# Mutating a minibinder against a DUF2294 family protein

The target is a DUF2294 family protein from Halanaerobiaceae.

Target sequence: MSKQLGYMIRQFRERKSISQQELSEISGLSQSFISSIENNLKSPTIRSLKELAQALDISHEELVKTALFPEKYIDVIKKNNLITGLNASIAKLYKYVIGTGPKRITTDIYKDVVIIRLKPYVSPILEQLSKSSEGKNILSNLARYLFDSYKVEFNKILNEYIGIKVDNIYCDYSNINEILLINIFSEEIL

Starting binder sequence: SSESEEEEAEEARRELEALLDRLVRRIAERYGGSANAAEYAERARELRRQIDRFFARLLRRIERAR

Structure prediction before any mutation:
């Protein structure tokens, strides 16, 4: 039972794209204690579980229920595992092409849709470019150039983790400086 | 100031051009010698033209604000 809790805490931390050190700073818990919890070497106290839940912006009741009733929440664990693997593979492809990894990657799955948001490392000056429709359009076309050129590799990653046919992929660049990839599958994923 | 705005515009242009240059190198490595190489080279040239036009207009707007 407690093995699922440590894994779940790590998955939520990784989904927020923060390090153990960053979670330590937010929660007030030592980085070594967080590492021990994530690796199932120590069990969190009720107080430390509340602090972790607050730092991860999730319900502490949800964490406790998952720890006590892991079979009841197996779909949440499966979804987070899928998202973590998918994000890691996409970040690796991005790093190979661009030379640096994305600053942040977040993925949401709803029915037959997977939405991937990549935040690149760009200067504050370039970030301001995206605030105009003309600048945003250039960044969108650049993002489309990237993902059109590597569509085969991108589709292979999606198939590896999801195993369902992708019907459509849309790529855009947002005014909050994120590459948006909207992937529509032939059937529901989870 | 308009001088600072001009410098910021030039820095943003250089950053975009460096990013495009990196993509072009990677895509040339991937598609060198194939029919797709010509397609992606033309798309890169069009992107460069879009960047050039955008910054030409931006610099003109900065100068006119003086």

All structures and binding effects here are model predictions, and experiments might show something different.

## R43F/L47R/F54M

This variant, mutated at three positions in the binder's second helix, was predicted to bind far worse than the starting design. Originally, R43 formed a salt bridge with target D148, L47 lay against target N141, L142 and Y145, and F54 against target L129, E134 and I138.

The variant could not be placed reliably on the target, so its contacts are unknown. Putting a charge at the largely nonpolar site of L47 may have been costly, but losing the salt bridge or the aromatic ring could also have mattered. The starting design remained the running best.

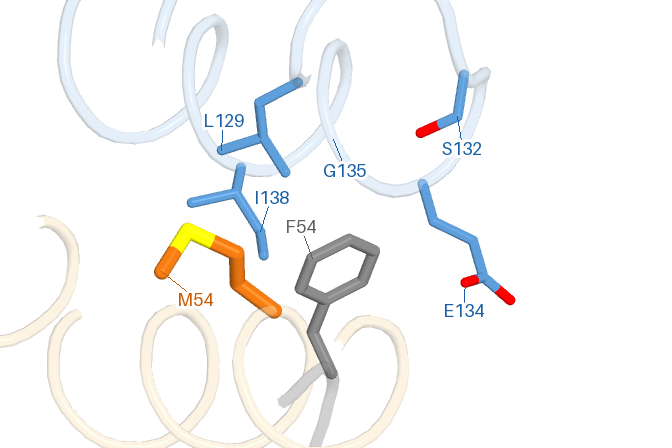
F54M, with the variant laid onto the earlier design's pose, showing the old side chain in gray, the new one in orange and target L129, S132, E134, G135 and I138 in blue. In every panel, a dashed line is a polar contact in that particular model; a bond that most other predictions lack is treated as absent in the text.

## L20I/R22K

Predicted affinity decreased with this pair in the first helix. Binder L20 had rested against target L142 and Y145, whereas I20 only grazed L142. K22 preserved the arginine's contact with target I98, including the hydrogen bond to its backbone. Nearby, binder L19 lost contact with target I98, and binder R26 rearranged its contacts.

Isoleucine branches closer to the backbone than leucine and may have reached the target less well, although the two mutations were not tested separately. Neither was kept.

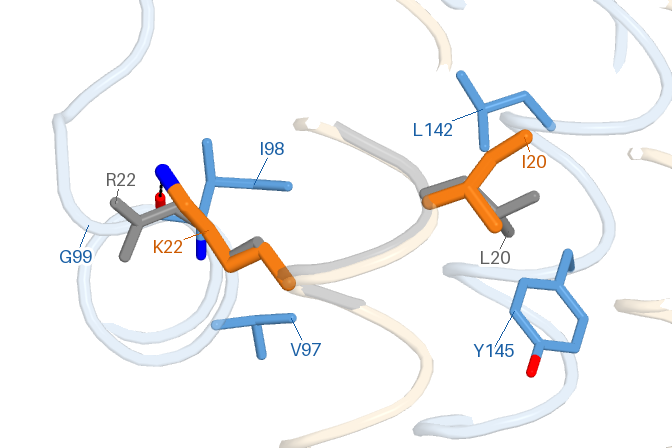
L20I and R22K beside target V97, I98, G99, L142 and Y145.

## Q50W

On its own, Q50W was predicted to impair binding severely. Binder Q50, in the second helix, had made a hydrogen bond to target N141, and the variant had no dependable binding geometry. Tryptophan probably could not reproduce that pairing of amides, and its large ring may have been hard to accommodate. Glutamine stayed.

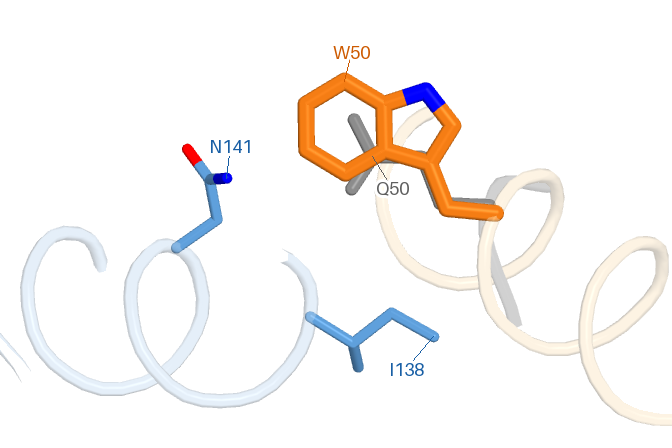
Q50W with target I138 and N141.

## I51W

The I51W variant was predicted to bind much worse. Binder I51 had only brushed target I138, and no trustworthy complex emerged with tryptophan. A light contact need not mean there is room to grow: the larger side chain may have crowded the interface or the binder's own helices. The mutation was dropped.

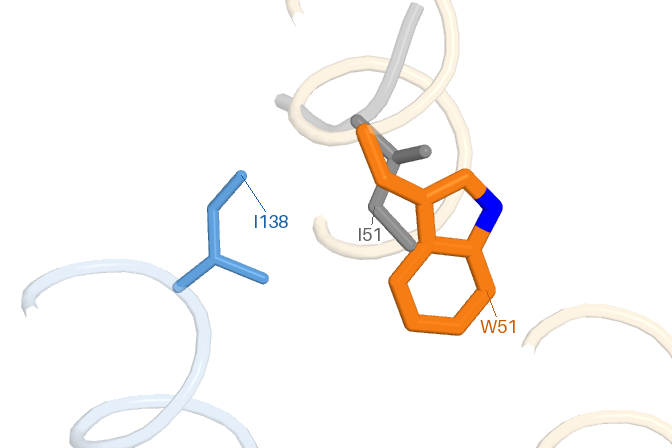
I51W next to target I138.

## R30A/Y31E/F54L

Together, these mutations greatly decreased predicted affinity. In the loop between the binder's helices, R30 had touched target Y150 and formed a salt bridge with target E153, while Y31 hydrogen-bonded to the backbone of target S149.

The variant's placement was uncertain. Alanine cannot form the salt bridge, glutamate added negative charge near an acidic part of the target, and leucine offered less surface than binder F54. Any of these could have contributed, and none was retained.

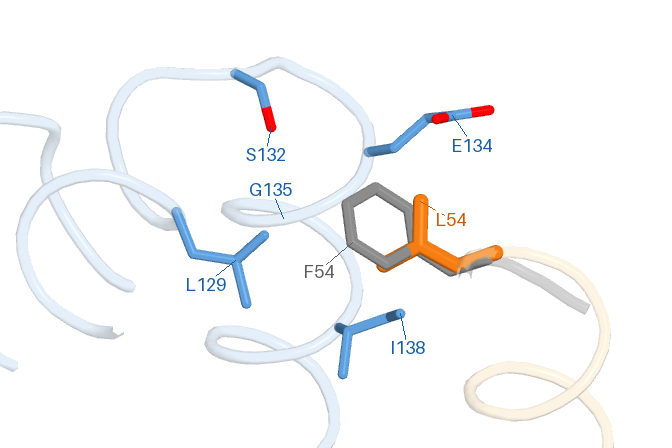
F54L among target L129, S132, E134, G135 and I138.

## R22Q/L23R

R22Q/L23R was predicted to bind far worse than the running best. Binder L23 had sat among target I98, L142, Y145 and L146, and binder R22 had hydrogen-bonded to the backbone of target I98.

With no reliable model of the complex, the cause can only be inferred. Burying arginine's charge among hydrophobic residues is a plausible one, though R22Q may have added to the loss. Both mutations were discarded.

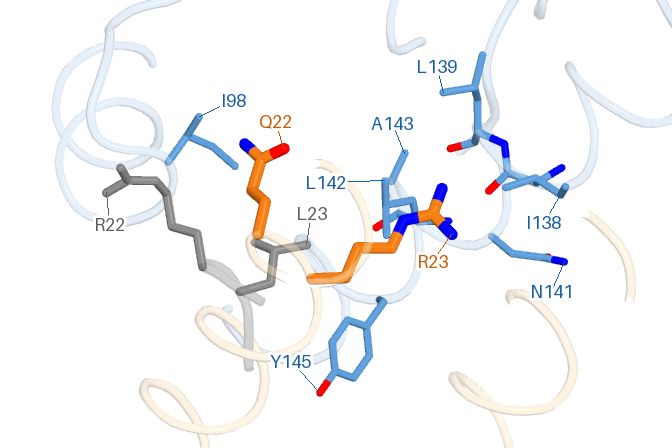
L23R and R22Q, with the variant laid onto the earlier design's pose, near target I98, I138, L139, N141, L142, A143 and Y145.

## L16M/I27V/F54Q

This combination was predicted to impair binding. Binder M16 reached further than leucine had, adding target L129, I138 and L139 to its contact with L126. However, the smaller V27 lost target S149, and Q54 lost target L129. Elsewhere, binder F55 gained contact with target I138, while the salt bridge from binder R57 to target E134 disappeared.

The losses apparently outweighed the gains, so a better-connected residue did not guarantee a better design. The running best was unchanged.

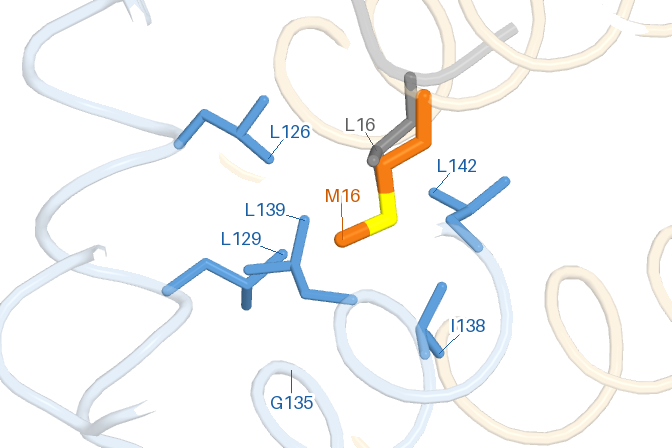
L16M amid target L126, L129, G135, I138, L139 and L142.

## L23F/A44L

Predicted affinity decreased sharply with L23F/A44L, and the variant found no convincing position on the target. Binder L23 and A44, on different helices, had both touched target Y145. Each replacement stayed hydrophobic but added bulk, which suggests crowding around that tyrosine without showing which mutation was responsible. Neither was carried forward.

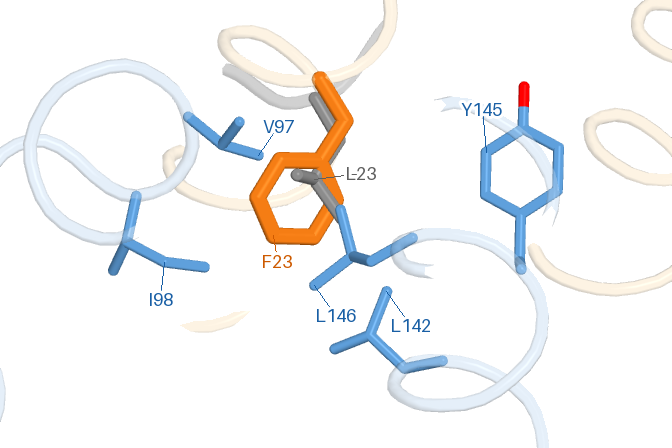
L23F with target V97, I98, L142, Y145 and L146.

## Y40Q

The single mutation Y40Q was predicted to bind worse. Binder Y40, in the second helix, had lain against target Y145, D148 and S149 and hydrogen-bonded to the backbone of D148. Glutamine kept the interactions with Y145 and made a hydrogen bond to S149, but lost D148 and the close fit against S149. The new bond seemingly did not make up for the lost coverage, and tyrosine remained.

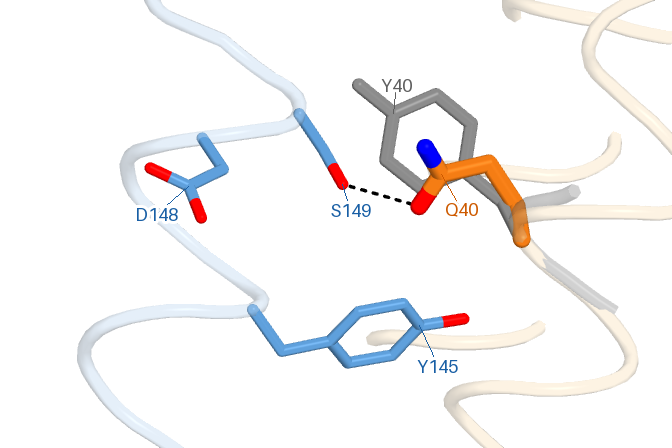
Y40Q beside target Y145, D148 and S149.

## E11D/A44L/F54Y

These three mutations were predicted to impair binding greatly. Binder E11 had made only marginal contact with target I125, A44 had faced target Y145, and F54 had sat by target L129, E134 and I138. The new complex was too uncertain to interpret.

A44L had now appeared in two variants with large predicted losses, making it a suspect, though it was never tested alone. The starting design was still the running best.

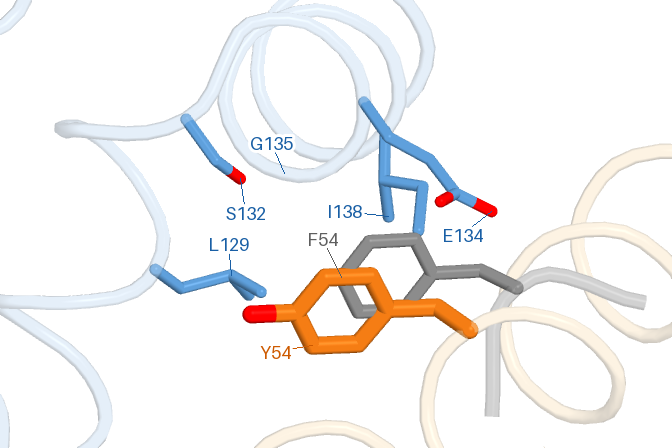
F54Y near target L129, S132, E134, G135 and I138.

## R26K/F54Y

R26K/F54Y was predicted to bind better. Binder Y54 kept the phenylalanine's contacts and added target G135. In the first helix, K26 still touched target Y96 and V97 and hydrogen-bonded to the backbone of Y96, although a backbone hydrogen bond involving target Y150 was not seen.

Tyrosine may suit this site because its ring covers nonpolar surface while its hydroxyl tolerates a polar edge. The gain belongs to the pair, but it suggests that F54Y alone did not explain the previous result. This variant became the running best.

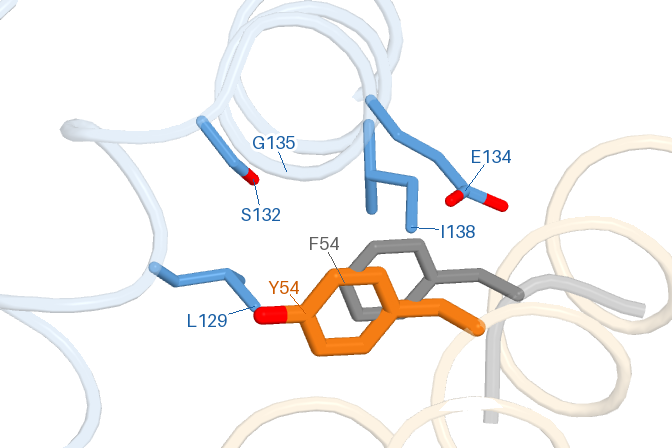
F54Y alongside target L129, S132, E134, G135 and I138.

## Q50Y

Adding Q50Y decreased predicted affinity. In the running best, binder Q50 touched target I138 and hydrogen-bonded to target N141. Tyrosine kept I138 but bonded to target N137 instead, and binder A12 lost contact with target I125.

Both aromatic replacements at this position were therefore unfavorable, consistent with a preference for a slimmer side chain that can pair with N141. Q50 was retained.

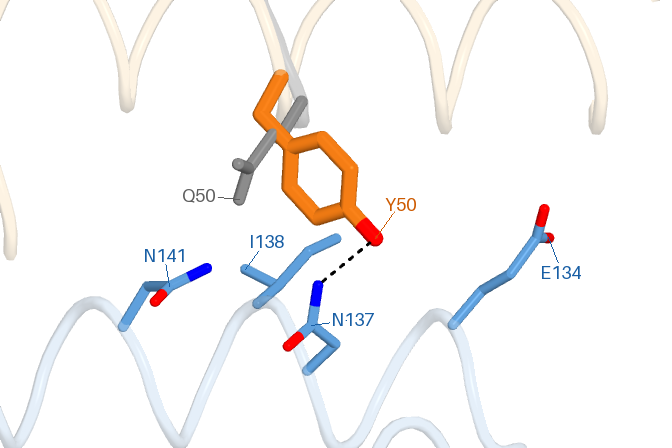
Q50Y with target E134, N137, I138 and N141.

## L23I/Y31K/Y40R

This trio was predicted to improve binding. In the running best, binder L23 touched target Y145 and L146; I23 instead met V97, I98, L142 and Y145. Binder I27 also gained target Y150. In contrast, K31 made no lasting contact, and R40 kept the backbone hydrogen bond with target Y145 and contact with S149 but lost the bond to D148. Binder K26 lost its hydrogen bond to target Y96.

Isoleucine may have fitted the hydrophobic patch better, and the added positive charges may have suited nearby target D148 and E153. Their separate effects are unknown, and all three mutations entered the running best.

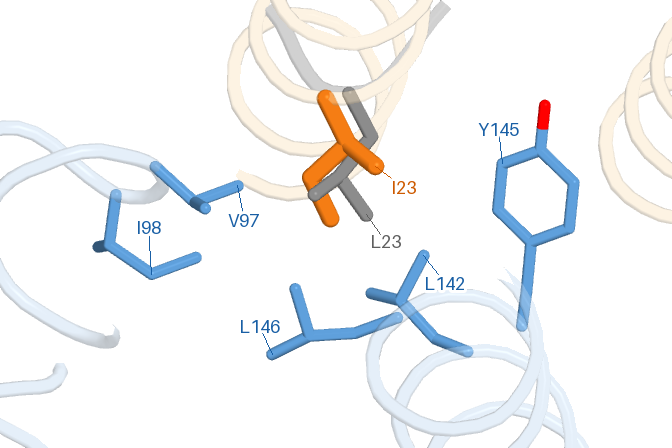
L23I among target V97, I98, L142, Y145 and L146.

## N36F

Predicted affinity increased with N36F alone. Binder N36, early in the second helix, had no persistent contact with the target, whereas phenylalanine lay against target S149. Binder R40 also gained contact with target Y145 and a hydrogen bond to S149.

The ring probably extended the interface and may have helped position R40. The gain came even though binder R43 lost its salt bridge with target D148, and binder K26 a backbone hydrogen bond involving target Y150. N36F joined the running best.

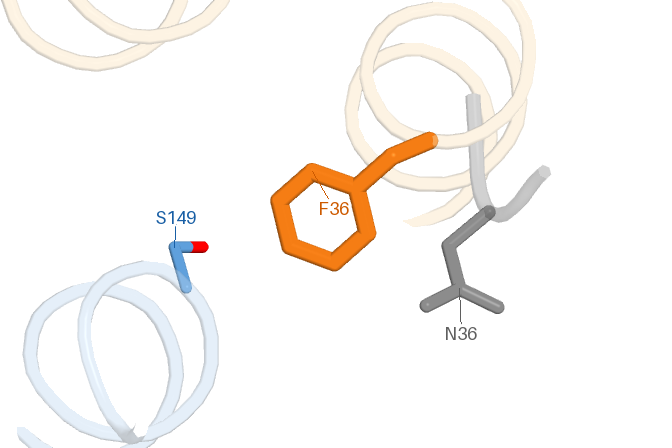
N36F next to target S149.

## E8D

E8D left predicted binding essentially unchanged. Near the start of the binder's first helix, aspartate touched target I125 as glutamate had, and binder R22 gained contact with target V97. Shortening this peripheral side chain while keeping its charge seemed to matter little, and the mutation was not kept.

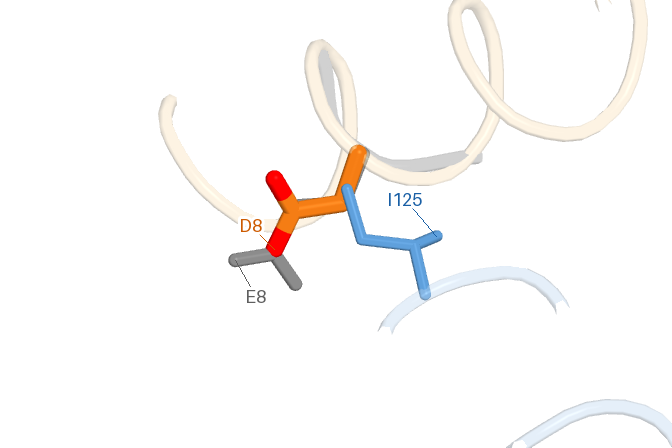
E8D beside target I125.

## The final design

The best design carried L23I/R26K/Y31K/N36F/Y40R/F54Y. It was predicted to bind far better than the starting design, with a confidently modelled interface.

Final binder sequence: SSESEEEEAEEARRELEALLDRIVRKIAERKGGSAFAAERAERARELRRQIDRYFARLLRRIERAR

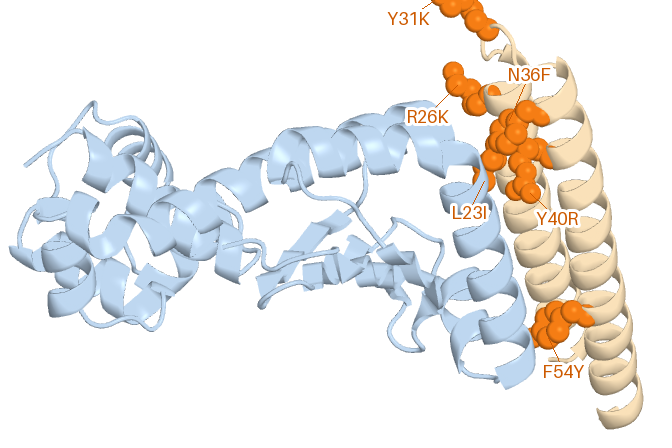
The final complex, with the target in pale blue, the binder in pale orange and side chains that differ from the start as orange spheres.

## What this target wants from a binder

The predictions favor a close-fitting hydrophobic center. Binder L19, L20, I23, I27, A44 and L47 covered the target surface around I98, L142 and Y145, while L16 met target L126 and L129. Medium-sized aliphatic side chains suited most of these positions, with a small one at 44. Aromatic rings were favored toward the ends: F36 against target S149, and Y54 against target L129, E134, G135 and I138.

Around this center, the predictions favor Q50 paired with target N141 and a long side chain at 40, where tyrosine and arginine both served in a running best but glutamine did worse. Binder E15 and R22 hydrogen-bonded to target S123 and the Y96–I98 backbone respectively, and R30 and R57 formed salt bridges with target E153 and E134, though none of these was tested alone.

The clearest things to avoid are aromatic residues at binder position 50 and tryptophan at 51. Charge at 23 or 47 and extra bulk at 23 or 44 also look unfavorable, but that evidence came only from combined mutations.